The target offers a binder a mostly greasy surface: leucines, alanines, a phenylalanine and prolines in its loops, beside a strand edge that carries more leucine. Nonpolar side chains can cover such a patch, but exposed backbone groups and a few glutamines at its rim also need polar partners, and nearby arginines make positive charge a possible liability. The chemical problem is to bury the greasy part without leaving those polar groups unanswered.

The target is a DUF3148 domain-containing protein from Cyanobacteriota: MDDLPVEVYLQPKEFLGKLKLVETPQPGQTLELEGRPYLILERRHCYHLKRGKYRLWRTVVQVQPAGDAMRWGDRWVVGDPQCAFNALSPLLRCALHPEGPCPGCPDRQPRTDRR

The binder is a nanobody, whose starting sequence is: QVQLQESGGGLVQAGGSLRLSCAASGSIFSILYMGWYRQAPGKEREFVAGIFGDGRTVYADSVKGRFTISRDNAKNTVYLQMNSLKPEDTAVYYCAVAALTPGGGGSPSFSVFDYWGQGTQVTVSS

Predicted structure:
């Protein structure tokens, strides 16, 4: 089993659960727990000294809910990622209407590039 | 907890230029977005230009090609270079931020447009 066990806490110290992840979690990434997206705010690695070598034994992430973010490519995004004003972010929807909605938005403009 | 200070407004003739600045200070872990908005008398506040944390910029159609937004990350400061100004650009210009800031107990919390500056007046004469 190659997965990294990760303990997940909602700040300040509410334990939400454990995950096994293929890659090391990084602040700013989104993880999914029980079908809901969360933003990683902090990550701590805990090591212990064993036989003269430090070994990773515990990884803890602090998260907050990512709201209505949906998967888009390799990231989580709230709102319409094809809109030029979309922040491409799990936290901020867009520059104009943080609360949305995106369907029927009179200010929507198509994104023509992919950054 | 976050303070925004706009500056750089004034009176200018049509065709002229102004450069606005907005400095963010206070308890800030990171800024995800800074943007400029304006409000003319009797009108609703409207979006002008914004810059996201990854450097992407967006502009309202009415200012594209004339206005340029930029950011100095070391100073948490955003700038709006306004060229070829027109009388219809006359408004109070405000900056706003979306940021991670300390919440209850000091833990990171996301704030979206909870903090605005006092505004700076731009007046463009014919």
């Amino acid at each position: 089993m190659d997965d990294l066990p990760v303990e997940v806490y909602l700040q300040p110290k509410e334990f939400l659960g454990k995950l096994k992840l293929v890659e090391t979690p990084q602040p700013g990434q989104t993880l999914e727990l029980e079908g809901r997206p969360y933003l990683i705010l902090e990550r701590r690695h805990c090591y212990h000294l064993k036989r003269g070598k430090y070994r990773l034994w515990r990884t803890v992430v602090q998260v907050q809910p990512a709201g209505d973010a949906m998967r888009w490519g390799d990231r989580w995004v709230v709102g319409d990622p094809q809109c030029a004003f979309n922040a491409l972010s799990p936290l901020l929807r867009c520059a104009l209407h943080p609360e949305g909605p995106c369907p029927g938005c009179p200010d929507r403009q198509p994104r023509t590039d992919r950054r | 907890q976050v303070q925004l200070q706009e500056s750089g407004g004034g009176l200018v003739q049509a065709g002229g230029s102004l450069r606005l600045s907005c400095a963010a200070s206070g308890s800030i872990f990171s800024i995800l977005y800074m943007g400029w908005y304006r409000q003319a008398p009797g009108k609703e506040r409207e979006f002008v230009a914004g810059i996201f944390g990854d450097g992407r910029t967006v502009y309202a159609d009415s200012v594209k090609g004339r206005f340029t937004i930029s950011r100095d990350n070391a100073k948490n400061t955003v700038y709006l270079q306004m060229n070829s100004l027109k009388p219809e650009d006359t408004a109070v210009y405000y900056c706003a931020v979306a940021a991670l800031t300390p919440g209850g107990g000091g833990s990171p919390s996301f704030s979206v447009f909870d903090y605005w500056g006092q505004g700076t007046q731009v007046t463009v004469s014919s």

Residues are numbered sequentially along each chain as shown, not by an antibody scheme. Every structure here, and every gain, loss or tie, is a computed estimate and not a measurement.

In the starting model, binder Tyr33, Phe52, Ala98 and Val112 all lie against target Leu92, the centre of the patch. Binder Phe47 and Val58 cover target Phe85, while the side chains of binder Tyr37 and Arg56 hydrogen-bond to target backbone, at Ala95 and at Asn86 and Ala87 respectively. Each mutant below is compared with the parent, the best design so far.

**Trial 1: V58I + V112F**

Both changes enlarge a nonpolar side chain. In the parent, Val58 in CDR2 sits against target Phe85, and Val112 in CDR3 rests on target Leu92 and Pro98.

The mutant is a much poorer predicted binder, and the parent stays. The model no longer places the complex with confidence, so there are no new contacts to interpret. The added bulk, especially the aromatic ring at 112, may not fit, but the pair does not show which change is responsible.

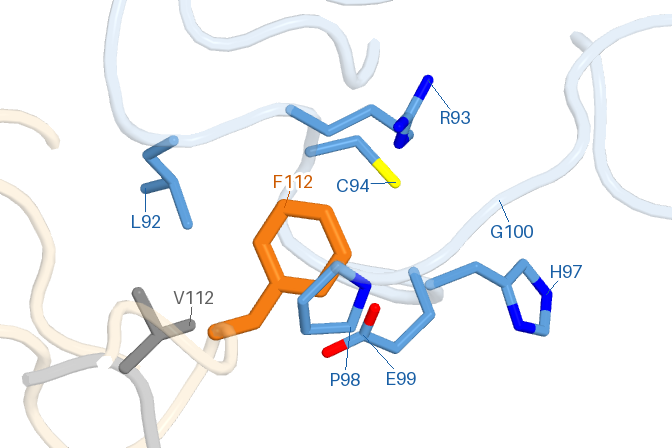
V112F modelled on the parent's pose, with the old side chain in gray, the new one in orange and target residues Leu92, Arg93, Cys94, His97, Pro98, Glu99 and Gly100 in blue. These views use one predicted model apiece and draw its polar contacts as dashes; the description keeps to bonds found in a majority of the models.

**Trial 2: S111T + F113K**

Both positions are in CDR3. Ser111 has no steady contact with the target, whereas Phe113 packs against target Ala95 and Pro98.

Predicted binding is essentially unchanged, and the parent is kept. Lys113 loses both of the phenylalanine's contacts, and Thr111 makes none. Elsewhere, binder Phe29 now reaches target Pro27 and binder Leu32 reaches target Leu92, which may offset the loss.

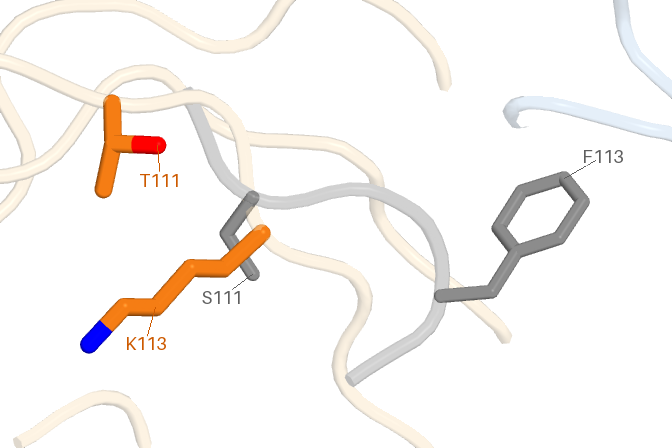
F113K and S111T, with the old binder laid onto the new pose; no target residue is close enough to be drawn.

**Trial 3: L32M + A98F + S109D**

Leu32 in CDR1 packs on target Leu91, Ala98 in CDR3 on target Leu92, and Ser109 in CDR3 only grazes target Gln64.

This mutant comes out level with the parent, which therefore remains. Met32 touches both target Leu91 and Leu92, Phe98 spreads over target Leu92, Ala95 and Pro98, and Asp109 settles against target Gln64. The binder also shifts, and Phe52 gives up target Leu92 while Pro108 gives up target Leu41. The larger nonpolar contact at 98 is probably balanced by such losses.

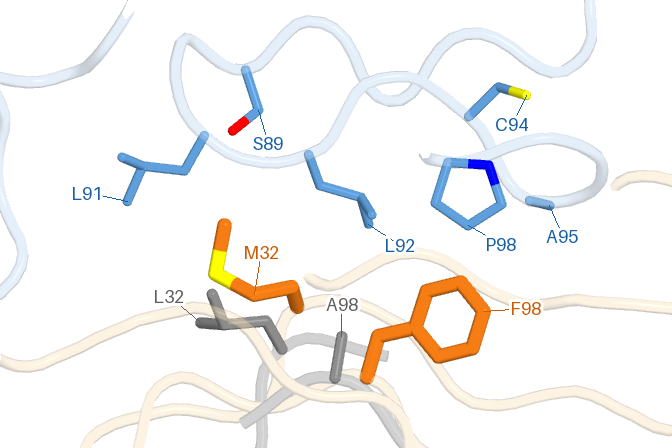
A98F and L32M beside target residues Ser89, Leu91, Leu92, Cys94, Ala95 and Pro98.

**Trial 4: Y33T + F52M + P108N**

Tyr33 in CDR1 covers target Leu92 and Ala95, Phe52 in CDR2 covers target Ala87 and Leu92, and Pro108 in CDR3 lies on target Leu41. The changes remove two aromatic rings and put a polar side chain at 108.

Predicted binding is strongly reduced, so the parent is unchanged. Again the model has no trustworthy placement, and the new contacts cannot be read. Losing aromatic surface over a greasy patch is a plausible cause, though the three changes cannot be separated.

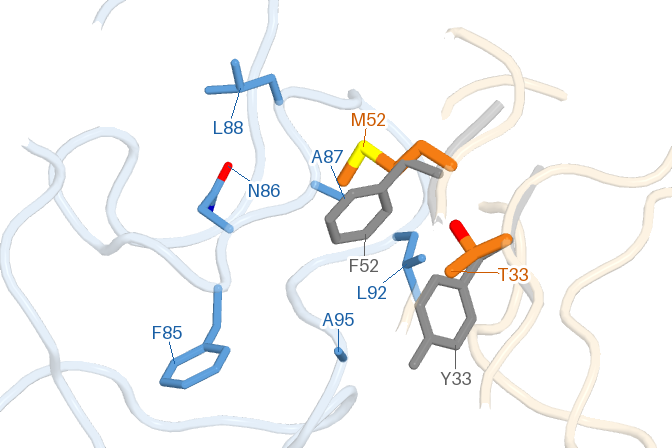
F52M and Y33T modelled on the parent's pose, near target residues Phe85, Asn86, Ala87, Leu88, Leu92 and Ala95.

**Trial 5: Y33F + A98H**

Tyr33 packs on target Leu92 and Ala95, and Ala98 on target Leu92 alone. One change removes a hydroxyl; the other replaces a small side chain with a ring that can also hydrogen-bond.

The mutant is a better predicted binder and becomes the parent. Phe33 keeps target Ala95 but not Leu92. His98 still packs on target Leu92, and its side chain hydrogen-bonds to the backbone of target Ala95. The pose shifts as well, so credit remains shared, but histidine's mix of ring surface and polarity seems well suited to this spot.

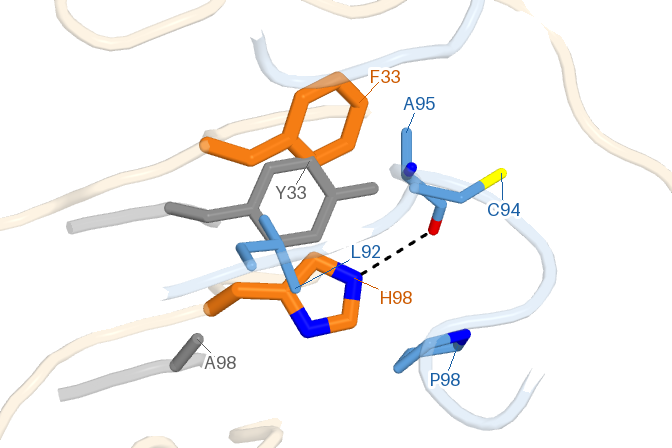
A98H and Y33F beside target residues Leu92, Cys94, Ala95 and Pro98.

**Trial 6: V58P + P108K + D114T**

Val58 packs on target Phe85, Pro108 now makes only slight contact with target Leu41, and Asp114 in CDR3 touches nothing steadily.

Predicted binding is improved, and all three changes are carried forward. Pro58 retains target Phe85, Lys108 lies along target Gln64 and Pro65, and Thr114 lightly meets target Pro98. The backbone of binder Ser109 also gains a hydrogen bond to target Gln64. Lysine's long, polar side chain may suit the glutamine rim better than proline does, but the trio does not isolate its effect.

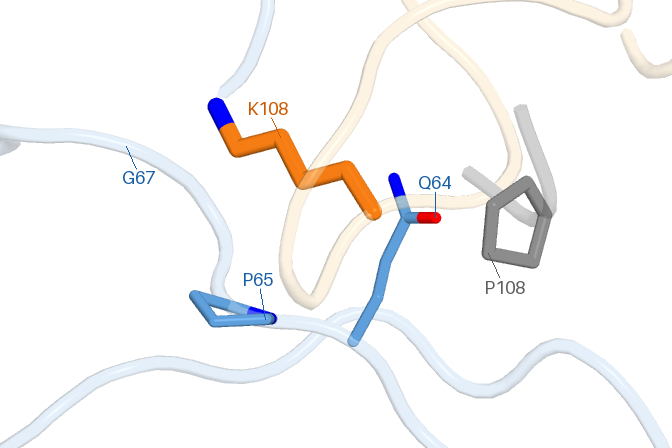
P108K, with the old binder laid onto the new pose, near target residues Gln64, Pro65 and Gly67.

**Trial 7: S109N + T114D**

Ser109 hydrogen-bonds to target Gln64 through its backbone, and Thr114 lightly touches target Pro98. The second change restores the original aspartate.

The mutant is a much poorer predicted binder and is set aside. Asn109 only brushes target Gln11 and Gln64, and Asp114 has no steady contact. Binder His98 loses both its packing on target Ala95 and its hydrogen bond there, a likely part of the decline. A new salt bridge from binder Asp54 to target Arg75 does not make up for it.

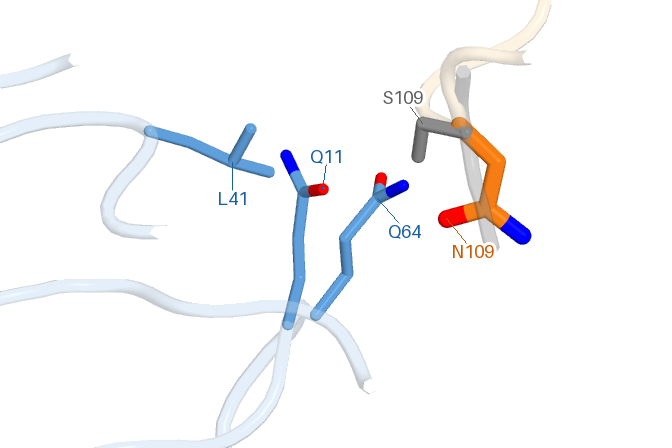
S109N beside target residues Gln11, Leu41 and Gln64.

**Trial 8: T101V + V112L**

Thr101 in CDR3 has no steady contact, while Val112 now packs on target Leu91.

Predicted binding stays about where it was, and the parent is retained. Val101 remains without a contact, and Leu112 packs on target Leu92 instead of Leu91. Binder Phe29 gains target Leu39 and Phe52 gains target Leu92, while Leu100 loses target Leu39 and both Ser107 and Lys108 lose target Pro65. This exchange of mostly nonpolar contacts is consistent with a tie.

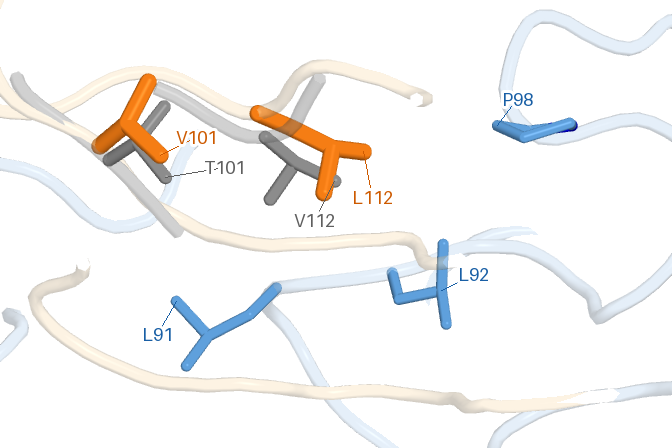
V112L and T101V near target residues Leu91, Leu92 and Pro98.

**Trial 9: F110M + V112L**

Phe110 in CDR3 packs on target Leu41 and hydrogen-bonds through its backbone to target Gln64. Val112 packs on target Leu91.

This mutant is a better predicted binder and becomes the parent. Met110 keeps the backbone hydrogen bond but not the packing on target Leu41, and Leu112 again moves to target Leu92. Binder Phe29 gains target Leu39 and Phe52 gains target Leu92, although Lys108 loses target Gln64 and Pro65. The contacts alone do not explain the gain. V112L gave no improvement alongside T101V, which points towards F110M or the pairing without proving either.

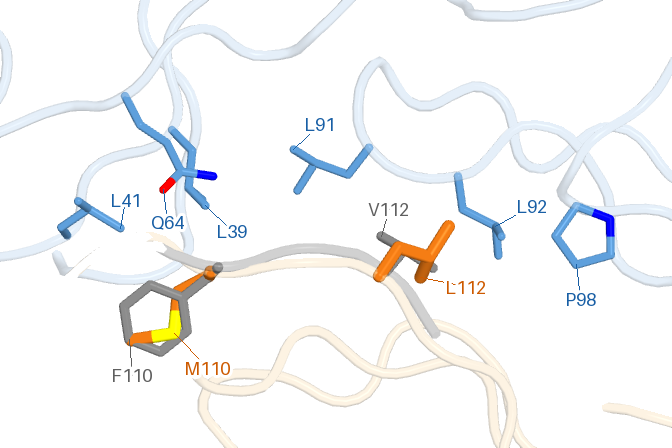
F110M and V112L beside target residues Leu39, Leu41, Gln64, Leu91, Leu92 and Pro98.

**Trial 10: G55D + S109K + M110S**

Gly55 in CDR2 has no steady contact, Ser109 lightly touches target Gln11 and Gln64, and Met110 hydrogen-bonds through its backbone to target Gln64.

Predicted binding is greatly reduced, and the parent stands. Asp55 still contacts nothing, Lys109 grazes target Leu41 and Gln64, and Ser110 barely meets target Gln64, without the hydrogen bond. Binder Phe29 also loses its packing on target Gly28, Leu39 and Leu41. Those combined losses fit the result, but do not identify the change behind it.

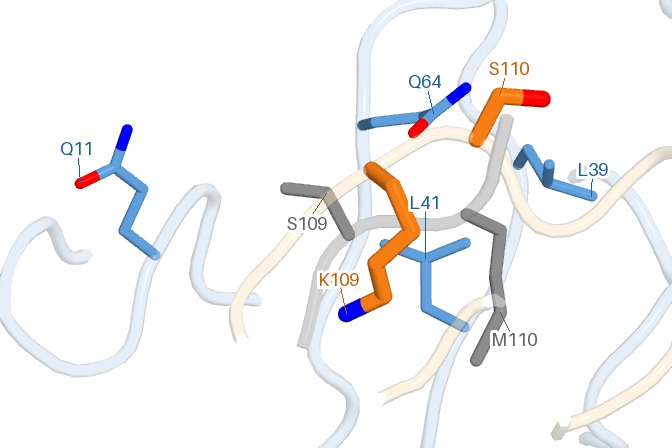
M110S and S109K near target residues Gln11, Leu39, Leu41 and Gln64.

**Trial 11: L32F + R56H**

Leu32 packs on target Leu91 and Leu92. Arg56 packs on target Leu88, and its side chain hydrogen-bonds to the backbone of target Asn86 and Ala87.

The mutant is a much poorer predicted binder, so neither change is kept. Phe32 adds target Ser89 to its contacts, but His56 retains only the hydrogen bond at target Asn86. Binder His98 also loses target Ala95. Histidine is shorter than arginine and may not serve both backbone sites, although L32F could contribute too.

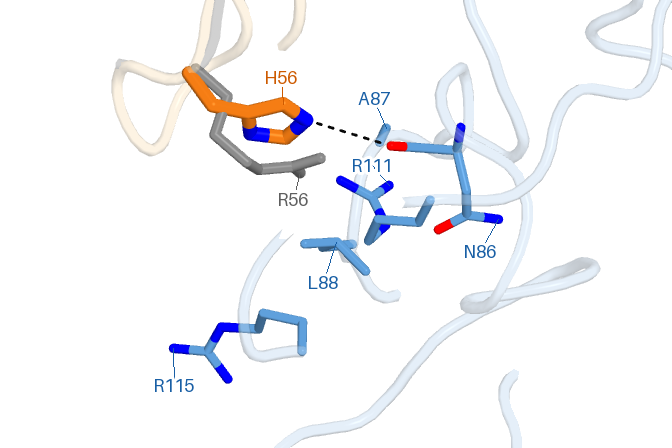
R56H beside target residues Asn86, Ala87, Leu88, Arg111 and Arg115.

**Trial 12: G55D + S109T + F113K**

Gly55 and Phe113 have no steady contact in this parent, and Ser109 only skims target Gln11 and Gln64.

Predicted binding is effectively unchanged, and the parent remains. Asp55 and Lys113 stay clear of the target, and Thr109 keeps the same light touches. Charge is apparently tolerated at these two positions because neither meets the surface.

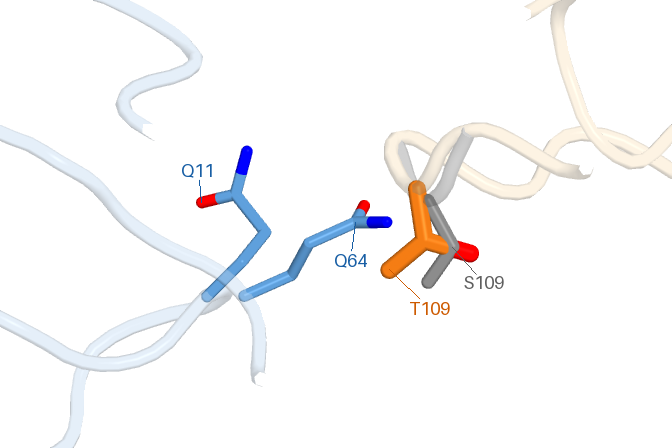
S109T near target residues Gln11 and Gln64.

**Trial 13: H98A + T114D**

His98 packs on target Leu92, Ala95 and Pro98 and hydrogen-bonds to the backbone of target Ala95. Thr114 lightly touches target Pro98.

Predicted binding falls sharply, and the parent is kept. Neither Ala98 nor Asp114 has a steady contact. The binder shifts, and Phe29 loses target Gly28, Leu39 and Leu41. Alanine can supply neither the ring nor the side-chain hydrogen bond of histidine, a probable cause, though T114D clouds the comparison.

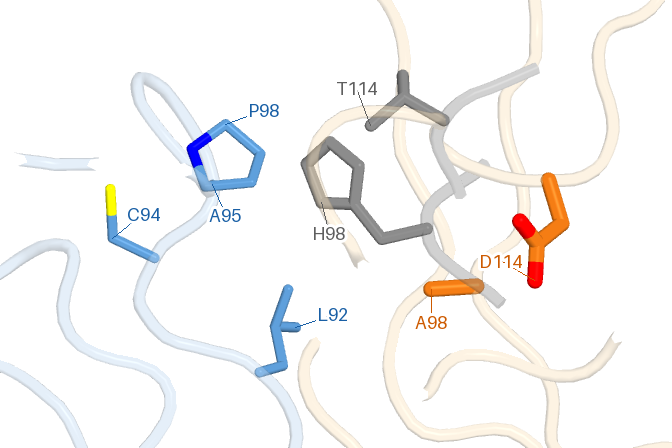
H98A and T114D beside target residues Leu92, Cys94, Ala95 and Pro98.

**Trial 14: F33Y + S111T**

Phe33 packs on target Ala95, and Ser111 has no steady contact. The first change restores the original tyrosine.

The mutant matches the parent in predicted binding, and the parent stays. Tyr33 still packs on target Ala95, and Thr111 still touches nothing. The tyrosine hydroxyl finds no new partner, so the shared aromatic ring is probably what counts.

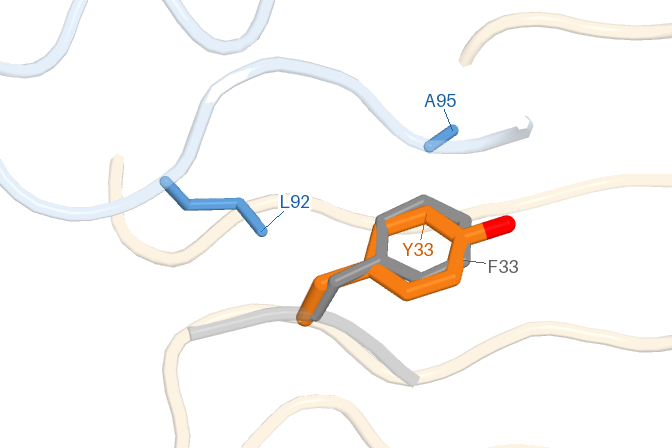
F33Y near target residues Leu92 and Ala95.

**Trial 15: H98F + K108S + S109T**

His98 has the packing and hydrogen bond described above, Lys108 lightly touches target Gln11 and Leu41, and Ser109 skims target Gln11 and Gln64.

The mutant is a poorer predicted binder, and the parent is retained. Phe98 packs on the same three target residues but has no hydrogen bond. Ser108 hydrogen-bonds to target Gln11, and Thr109 keeps its light contacts. Losing the polar half of histidine's role is a reasonable explanation, with K108S a possible contributor.

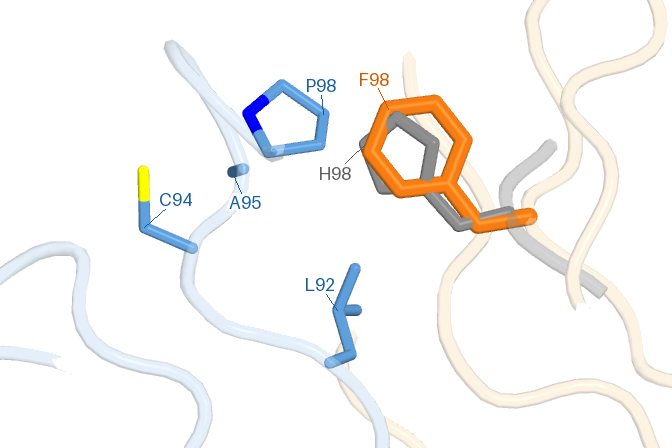
H98F beside target residues Leu92, Cys94, Ala95 and Pro98.

**The final design and what the site wants**

The best design is the parent from Trial 9, carrying Y33F, V58P, A98H, P108K, F110M, V112L and D114T. It is a far better predicted binder than the starting design, with a confidently modelled interface: QVQLQESGGGLVQAGGSLRLSCAASGSIFSILFMGWYRQAPGKEREFVAGIFGDGRTPYADSVKGRFTISRDNAKNTVYLQMNSLKPEDTAVYYCAVHALTPGGGGSKSMSLFTYWGQGTQVTVSS

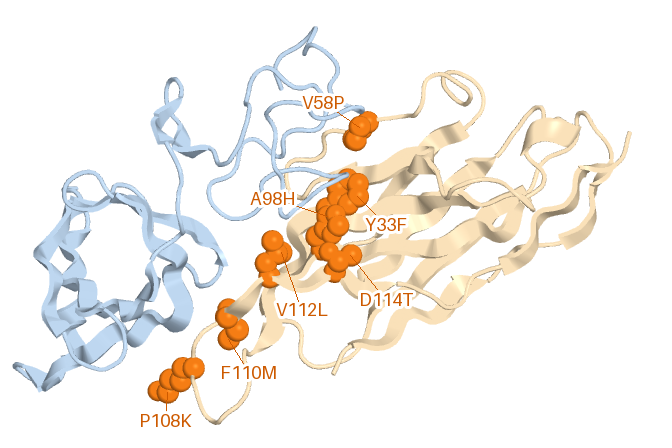
The whole final complex, with the target in pale blue, the binder in pale orange and the side chains that differ from the start as orange spheres.

The predictions favor a nonpolar core with polar contacts placed precisely around it. Position 98 has the clearest case: histidine packs on target Leu92, Ala95 and Pro98 and hydrogen-bonds to the Ala95 backbone, while returning to alanine or keeping only a ring, as in phenylalanine, accompanies a loss. Position 33 accepts either phenylalanine or tyrosine; threonine appears only in a failed trio. Phe52 and Arg56 are best kept, since methionine and histidine there each came with large losses, though never alone.

At 32, leucine is the safe choice, methionine is tolerated in company, and phenylalanine is doubtful. Position 112 accepts leucine, but phenylalanine looks risky. Proline at 58, lysine at 108, methionine at 110 and threonine at 114 all belong to improved combinations, so their separate worth is unproven. Serine at 110 and aspartate at 114 are poor bets, having appeared only in strongly weakened mutants once the design had improved. At 109, serine or threonine seems safer than asparagine or lysine.

Phe29, Tyr37, Phe47 and Leu100 also contact the target in the final model, but no change tests them. Positions 55, 101, 111 and 113 touch nothing steadily there and tolerate the substitutions tried, so they offer little leverage. The main things to avoid are trading away aromatic cover, breaking the hydrogen bonds to target backbone, and assuming that a new salt bridge, such as Asp54 with target Arg75, will repay the loss.